Client: The target is a DNA binding protein, possibly just one domain of it, with this sequence: MLARLPNVHYGSHMTTKTVGELVSEAIATEDRSEAWVAEQVGMSPSTLRRRIRRGGDFTAPELMRIAHALHIAPVTLLPDEFLSRSA

The starting binder is an antibody Fv, numbered sequentially along each chain: VH: EVQLVESGGGLVQPGGSLRLSCAASGFTISAVAIHWVRQAPGKGLEWVARIVTILGTTRYADSVKGRFTISADTSKNTAYLQMNSLRAEDTAVYYCAKKQLGKYSKFFDVWGQGTLVTVSS VL: DIQMTQSPSSLSASVGDRVTITCRASQDLDYDGYNSLAWYQQKPGKAPKLLIYWASTLQSGVPSRFSGSGSGTDFTLTISSLQPEDFATYYCQQGYDSPFTFGQGTKVEIK

In silico complex, binder last:
């Protein structure tokens, strides 16, 4: 019920967000630290932070593990252009 | 006026169940996270659970995992705490509190008045 | 879990005194230059009231005699000139990682 909007994104929609921004905002919204998420997905904290800062150069399996660790839908970590469809 | 009001507390026997309500006014709960924080008599504050209402994602303290369920009904602007398998150590005043969504908003700016739950034979 | 340790557990003070309460976190609370540390005041029979967030930012409506300082793991709440309405219990809280945890509290009593 609470997740009624199909393309819910964390934070502001001033510009198209990168995967890195979406990951960073999801971690914060779910009240976890980057260090905790890194541990859950088998990265060092510095690797996770670097990936976030560089626009989110995560592989698909990495994004899936992050979404599963946070218990959120993986689509939440995808930019709008991945979710937009032509009519 | 931004306000949270808890209700549903009372006396219950061990093993019993109780449902607390947290009614919000002056803002919509879909824009925030709702947390439950409890305080045993004469003791400090203990975080219990939270829901990010628009996403429905939840977190629980280990002490209540599997026994308590937090939920929200945005149409009633109300969050709930379903407490099952209650124990004497769950006796406390239960507060609901509001936390803004965002990377840096990790504090509770609005609290309800609290509702007392007493678990006793 | 991040452990929060307050000191002292209680203190007695007179109106007009300068009061200092400390809080130590078991982990660094810094994220992007923001320290996820808040201070609350609680009077008997009442809910906690937010005083300070981000370690040092005063919540709207809180008197300027309250101030917060510190970063990383060590934080301080200061009341520059204690008033009769300031006799209460004070809690620090970390928001760095779930579960969010509180210090044990510091009771400030009238001497």
């Amino acid at each position: 019920m609470l997740a009624r909007l199909p393309n819910v994104h964390y934070g502001s929609h001033m510009t198209t967000k990168t995967v890195g921004e979406l990951v960073s905002e999801a971690i914060a919204t779910e009240d976890r630290s980057e260090a905790w998420v890194a541990e859950q997905v088998g990265m060092s904290p510095s690797t996770l932070r670097r990936r976030i800062r560089r626009g989110g150069d995560f592989t698909a399996p990495e994004l899936m593990r992050i979404a599963h660790a946070l218990h959120i839908a993986p689509v939440t970590l995808l930019p709008d252009e991945f979710l937009s469809r032509s009519a | 006026e931004v306000q949270l009001v808890e209700s549903g507390g009372g006396l219950v026997q061990p093993g019993g169940s109780l449902r607390l309500s947290c009614a919000a006014s002056g803002f919509t709960i879909s824009a925030v996270a709702i947390h439950w924080v409890r305080q045993a008599p004469g003791k400090g504050l203990e975080w219990v659970a939270r829901i990010v209402t628009i996403l429905g994602t939840t977190r629980y303290a280990d002490s209540v995992k599997g026994r308590f369920t937090i939920s929200a009904d945005t149409s009633k602007n109300t969050a709930y705490l379903q407490m099952n398998s209650l124990r004497a150590e769950d006796t406390a005043v239960y507060y609901c509190a509001k936390k803004q969504l965002g990377k840096y908003s990790k504090f509770f700016d609005v609290w309800g008045q609290g509702t007392l739950v007493t678990v006793s034979s | 879990d991040i452990q929060m340790t307050q000191s002292p557990s209680s203190l007695s003070a007179s109106v007009g005194d300068r009061v200092t309460i400390t809080c130590r976190a078991s982990q660094d609370l810094d994220y992007d230059g923001y320290n996820s540390l808040a201070w609350y005041q609680q009077k008997p029979g009442k809910a906690p009231k937010l005083l300070i967030y981000w370690a040092s930012t005063l919540q709207s409506g809180v008197p300027s005699r309250f101030s917060g300082s510190g970063s990383g793991t060590d934080f301080t709440l200061t009341i520059s000139s204690l008033q009769p309405e300031d006799f209460a219990t004070y809690y620090c809280q970390q928001g760095y990682d779930s579960p969010f945890t509180f210090g044990q509290g510091t009771k400030v009593e009238i001497k």

Where does it sit?

Consultant: Around the target's helix from Ser24 to Glu30 and the following loop, Asp31, Arg32 and Ser33. All structures and binding outcomes here are computed, not measured.

Client: The first round is heavy-chain Gly56Met/light-chain Phe100His. Gly56 has no steady contact, and Phe100 rests against target Asp31. Does predicted affinity improve?

Consultant: No, it is poorer. Met56 finds no lasting partner and His100 still meets Asp31, but heavy-chain Lys106 loses its salt bridge there. Neither swap can be singled out.

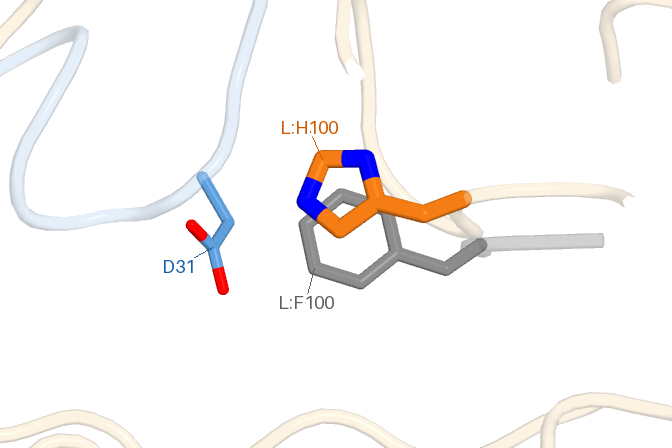
Light-chain Phe100His beside target Asp31, with the old side chain gray, the new one orange and target residues blue. These views use one predicted model apiece and draw its polar contacts as dashes; the text goes by what most predictions agree on, which may be fewer bonds.

Client: Take heavy-chain Arg59Trp/light-chain Phe100His. Arg59 hydrogen-bonds to target Leu70's backbone and lies near the like-charged Arg32. Stronger or weaker?

Consultant: Neither; predicted binding stays about the same. Trp59 hydrogen-bonds to target Glu30 and lies against Arg32, Leu70 and His71, while His100 hydrogen-bonds to Asp31. These extra contacts bring no net gain.

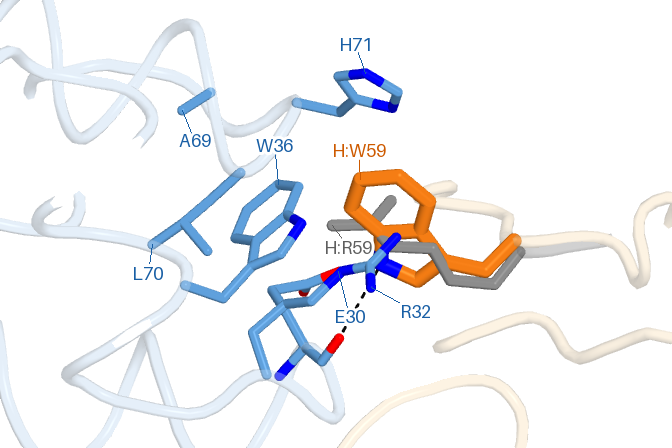
Heavy-chain Arg59Trp with target Glu30, Arg32, Leu70 and His71.

Client: Now heavy-chain Arg50His/Leu55Val. Arg50 salt-bridges target Glu30 and Asp31 and hydrogen-bonds to Glu30's backbone; Leu55 only grazes Thr29 and Glu30. Does the binder hold on as well?

Consultant: It is predicted to hold far less well, and no reliable placement emerges. Histidine is shorter and mostly neutral, so I suspect lost charge pairing, though two residues change.

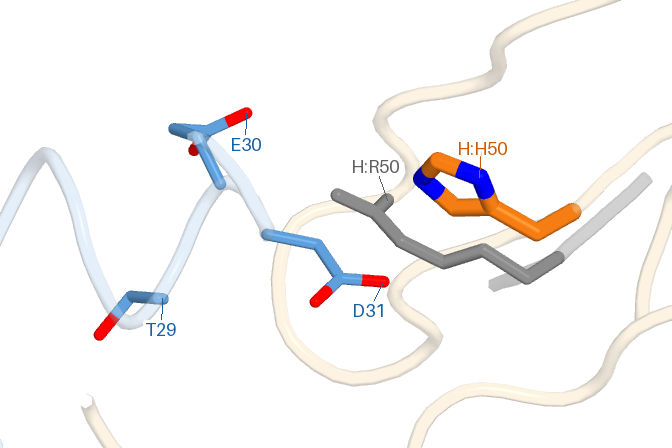
Heavy-chain Arg50His with target Thr29, Glu30 and Asp31.

Client: What is expected of heavy-chain Arg50Phe alone, replacing that same partner of target Glu30 and Asp31?

Consultant: Probably greatly diminished binding, again without a trustworthy arrangement. This isolates position 50: a nonpolar ring presumably cannot satisfy two neighboring carboxylates.

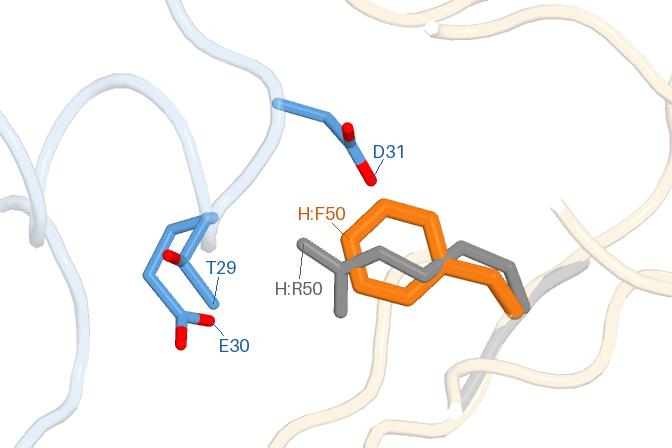
Heavy-chain Arg50Phe, overlaid on the earlier pose, with target Glu30 and Asp31.

Client: Heavy-chain Arg50Tyr puts a hydroxyl-bearing ring in place of those salt bridges. Is binding diminished?

Consultant: Yes, sharply in the prediction, and the complex remains uncertain. A hydroxyl can donate a hydrogen bond, but apparently cannot replace arginine's charge and reach.

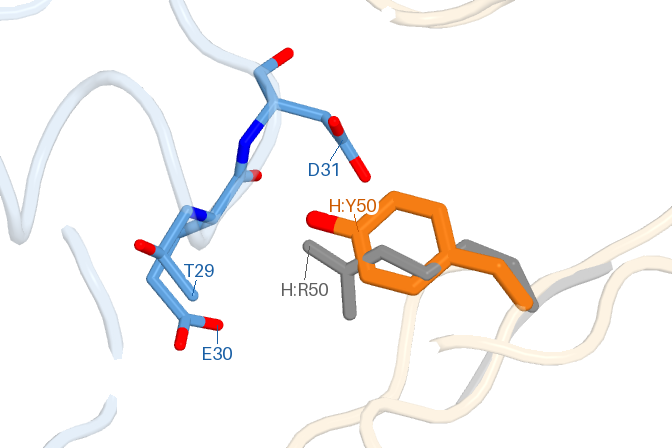
Heavy-chain Arg50Tyr, overlaid on the earlier pose, with target Glu30 and Asp31.

Client: Does heavy-chain Leu55Thr, at the residue grazing target Thr29 and Glu30, beat the best design so far?

Consultant: No, predicted affinity is about equal. Threonine brushes the same residues, suggesting that this edge position tolerates a smaller, polar side chain. The starting design stays.

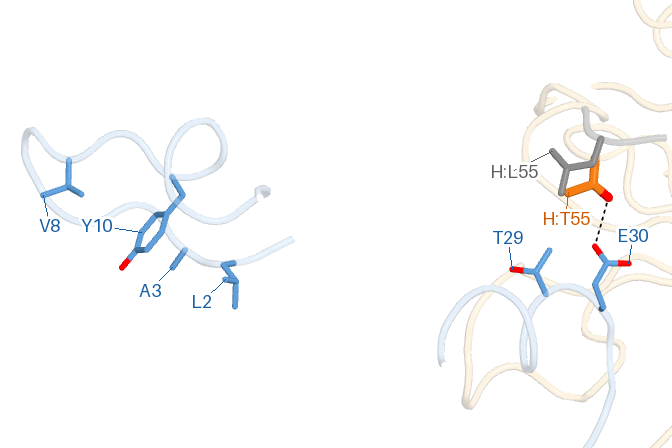
Heavy-chain Leu55Thr with target Thr29 and Glu30.

Client: Consider heavy-chain Lys99Arg/light-chain Ser98Tyr. Lys99 salt-bridges target Asp31; Ser98 nestles against Asp31 and Arg32, hydrogen-bonding to both through its backbone. Which way does binding go?

Consultant: It is predicted to weaken greatly, with no dependable docking. Both residues grow beside Asp31, so crowding is plausible, but either could be responsible.

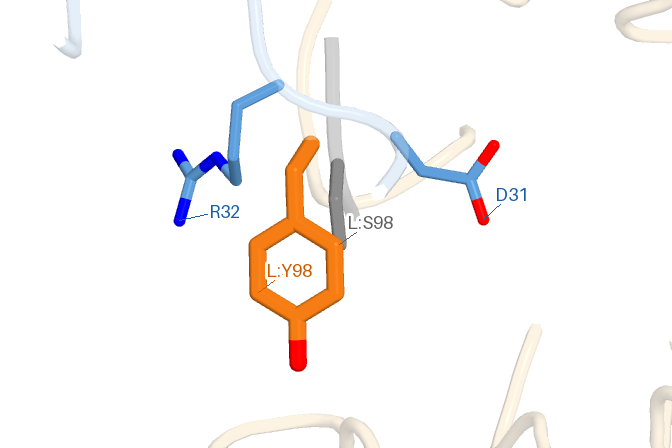
Light-chain Ser98Tyr, overlaid on the earlier pose, with target Asp31 and Arg32.

Client: Light-chain Gly95Ser changes a CDR-L3 residue with no steady target contact. Does the grip hold?

Consultant: Yes, and it is predicted to be better, making this the best design so far. Ser95 makes no steady contact either. Heavy-chain Leu55 and Leu101 now touch the target's N-terminal stretch, while heavy-chain Arg59 and Lys106 lose polar contacts. Serine may restrain the loop, but the contacts leave the gain unexplained.

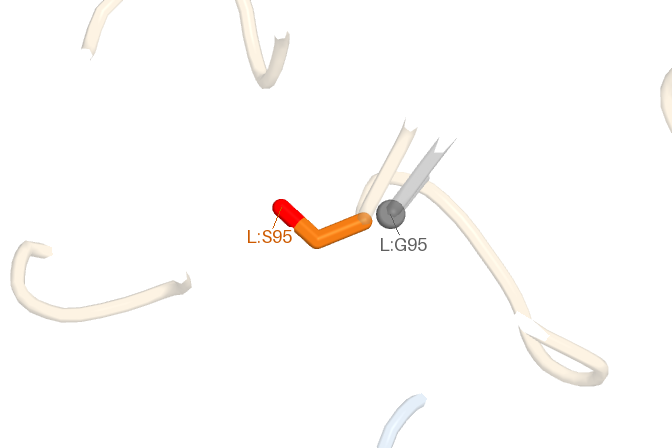
Light-chain Gly95Ser, with no target residue near enough to draw.

Client: On that design, try heavy-chain Arg59Met/Lys106Arg. Arg59 remains near target Arg32, and Lys106 now scarcely reaches Ala28. What is expected?

Consultant: Probably improved binding, so both carry forward. Met59 lies against Arg32, and Arg106 hydrogen-bonds to Ala28's backbone. Relieved charge repulsion and arginine's longer reach could each help; their shares are unknown.

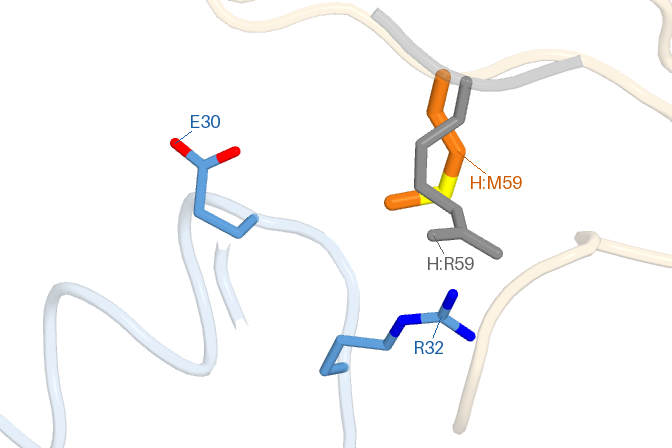
Heavy-chain Arg59Met with target Glu30 and Arg32.

Client: Next is light-chain Trp54Tyr/Ser98His. Trp54 has no lasting contact, while Ser98 touches target Asp31 and bonds through its backbone to Asp31 and Arg32. Is binding diminished?

Consultant: No, it is predicted to be about unchanged, and neither swap is kept. Tyr54 stays out of contact. His98 retains the backbone bond with Asp31 and leans on Arg32. That bond needs no particular side chain, which may explain why this ring is tolerated.

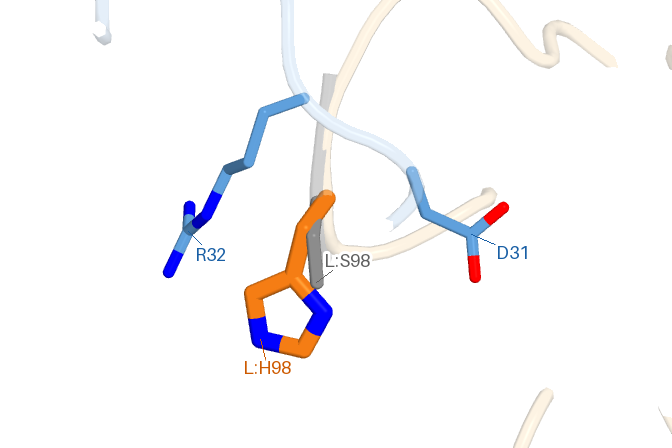
Light-chain Ser98His with target Asp31 and Arg32.

Client: In heavy-chain Met59Tyr/Ser105Asn, Met59 starts against target Arg32 and Ser105 has no steady partner. Better affinity?

Consultant: No, poorer predicted affinity. Tyr59 still meets Arg32, Asn105 adds no contact, and light-chain Tyr31 comes off target Ala28. The contacts don't reveal which swap is costly.

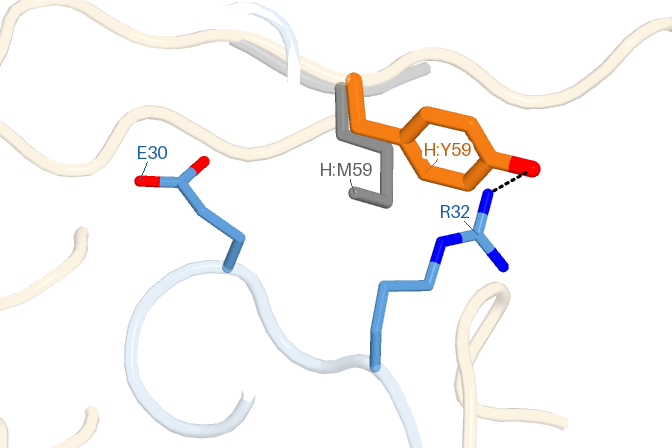
Heavy-chain Met59Tyr with target Glu30 and Arg32.

Client: What about heavy-chain Met59Arg/Gln100Pro? Met59 touches target Arg32, and Gln100 touches nothing consistently. Does this strengthen or weaken binding?

Consultant: It is predicted to weaken it. Arg59 again puts a positive charge beside Arg32, consistent with repulsion. Pro100 makes no steady contact but could distort CDR-H3, so the cause stays open.

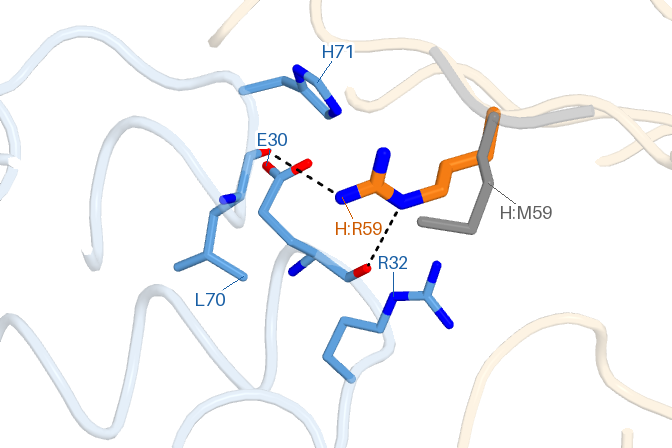
Heavy-chain Met59Arg with target Glu30, Arg32, Leu70 and His71.

Client: Light-chain Tyr96Phe/Phe100Asn changes residues resting on target Ser33 and Asp31, respectively. Does it hold on as well?

Consultant: No, far less well in the model. Phe96 keeps its contact, but Asn100 hardly reaches Asp31. Heavy-chain Arg106 and light-chain Tyr31 lose their hydrogen bonds to the target's backbone, hinting that one or both swaps unsettle the neighboring loops.

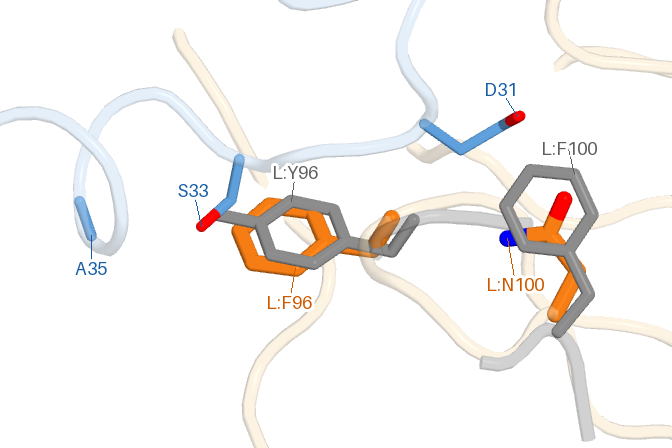
Light-chain Tyr96Phe/Phe100Asn with target Asp31, Ser33 and Ala35.

Client: And light-chain Tyr34Lys/Phe100Leu? Tyr34 has no steady contact, and Phe100 lies against target Asp31. What is the expected outcome?

Consultant: Probably improved binding, and this becomes the best design so far. Lys34 has no steady partner and Leu100 only skims Asp31, so close contact there seems dispensable. Heavy-chain Lys103 gains a backbone hydrogen bond to target Glu25, and heavy-chain Arg106 settles against Ala28. The benefit looks indirect and cannot be assigned to either swap.

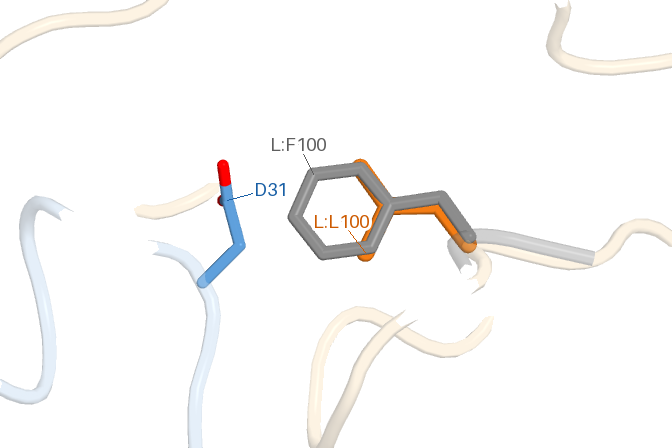
Light-chain Phe100Leu with target Asp31.

Client: Take heavy-chain Lys103Gly/light-chain Asp97Glu. Lys103 hydrogen-bonds to target Ser24 and Glu25; Asp97 salt-bridges Arg32 and hydrogen-bonds to Ser33's backbone. Is binding diminished?

Consultant: Yes, greatly, by prediction. Gly103 barely reaches Glu25, and Glu97 still touches Arg32 and Ser33 but loses the salt bridge. Glycine may loosen the loop, and glutamate may be too long to place its charge. The two effects can't be separated.

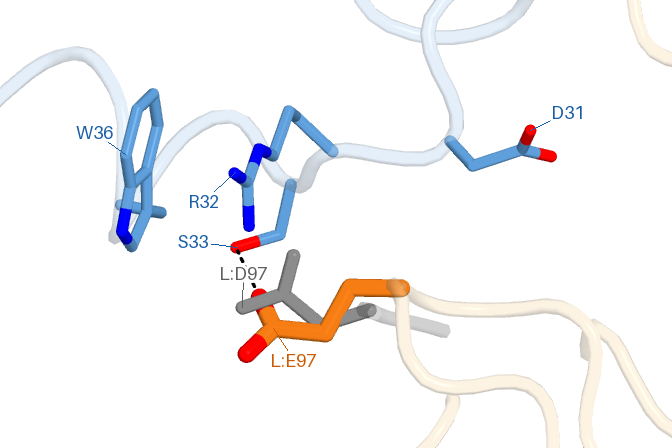
Light-chain Asp97Glu with target Asp31, Arg32, Ser33 and Trp36.

Client: Then heavy-chain Arg50Thr/light-chain Tyr31Trp. Arg50 pairs with target Glu30 and Asp31; Tyr31 touches Ala28 and Ser33 and hydrogen-bonds to Arg32's backbone. Does affinity improve?

Consultant: No, predicted affinity is far poorer, and the binder sits differently. Thr50 has no steady contact, while Trp31 lies against target Pro45, Ser46 and Arg49. Losing arginine fits the earlier rounds at position 50, though tryptophan may contribute.

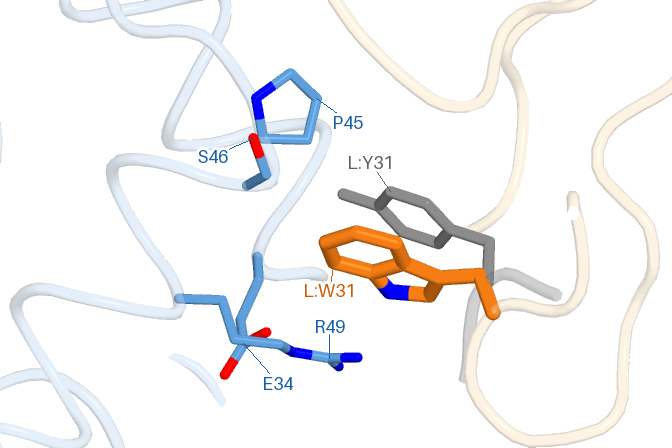
Light-chain Tyr31Trp, with the old binder overlaid on the new pose, near target Pro45, Ser46 and Arg49.

Client: Which design is best overall?

Consultant: The one carrying heavy-chain Arg59Met/Lys106Arg and light-chain Tyr34Lys/Gly95Ser/Phe100Leu. It is predicted to bind far better than the start, with a confidently modelled interface.

Its sequence is: VH: EVQLVESGGGLVQPGGSLRLSCAASGFTISAVAIHWVRQAPGKGLEWVARIVTILGTTMYADSVKGRFTISADTSKNTAYLQMNSLRAEDTAVYYCAKKQLGKYSRFFDVWGQGTLVTVSS VL: DIQMTQSPSSLSASVGDRVTITCRASQDLDYDGKNSLAWYQQKPGKAPKLLIYWASTLQSGVPSRFSGSGSGTDFTLTISSLQPEDFATYYCQQSYDSPLTFGQGTKVEIK

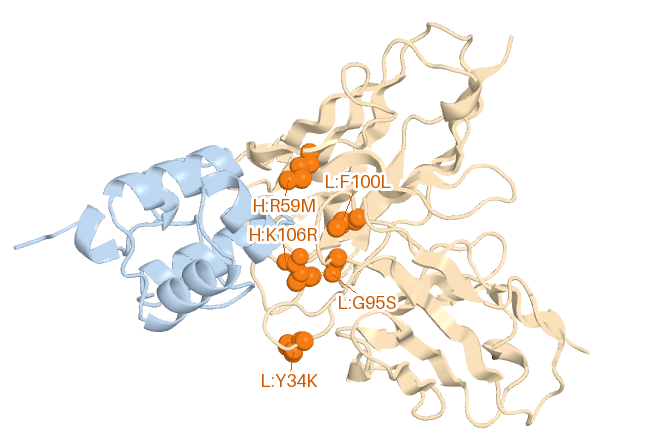
The whole final complex, with the target pale blue, the binder pale orange and side chains that differ from the start as orange spheres.

Client: So what does this target want from a binder?

Consultant: The predictions favor positive charge at target Glu30 and Asp31, above all from heavy-chain Arg50, with heavy-chain Lys99 also pairing with Asp31. Along the target's helix, they favor long hydrogen-bonding residues, heavy-chain Lys103 and Arg106. Target Arg32 appears to suit a short acid, light-chain Asp97, and a neutral, flexible neighbor, heavy-chain Met59. Light-chain Tyr31 and Tyr96 supply rings against target Ser33, while light-chain Ser98 bonds through its backbone to Asp31.

Away from direct contact, the models favor light-chain Ser95, and light-chain Lys34 together with Leu100. They argue most firmly against replacing heavy-chain Arg50. More tentatively, since the evidence comes from paired swaps, avoid positive charge beside target Arg32, simultaneous enlargement of heavy-chain Lys99 and light-chain Ser98, and changes that break the hydrogen bonds to the target's backbone.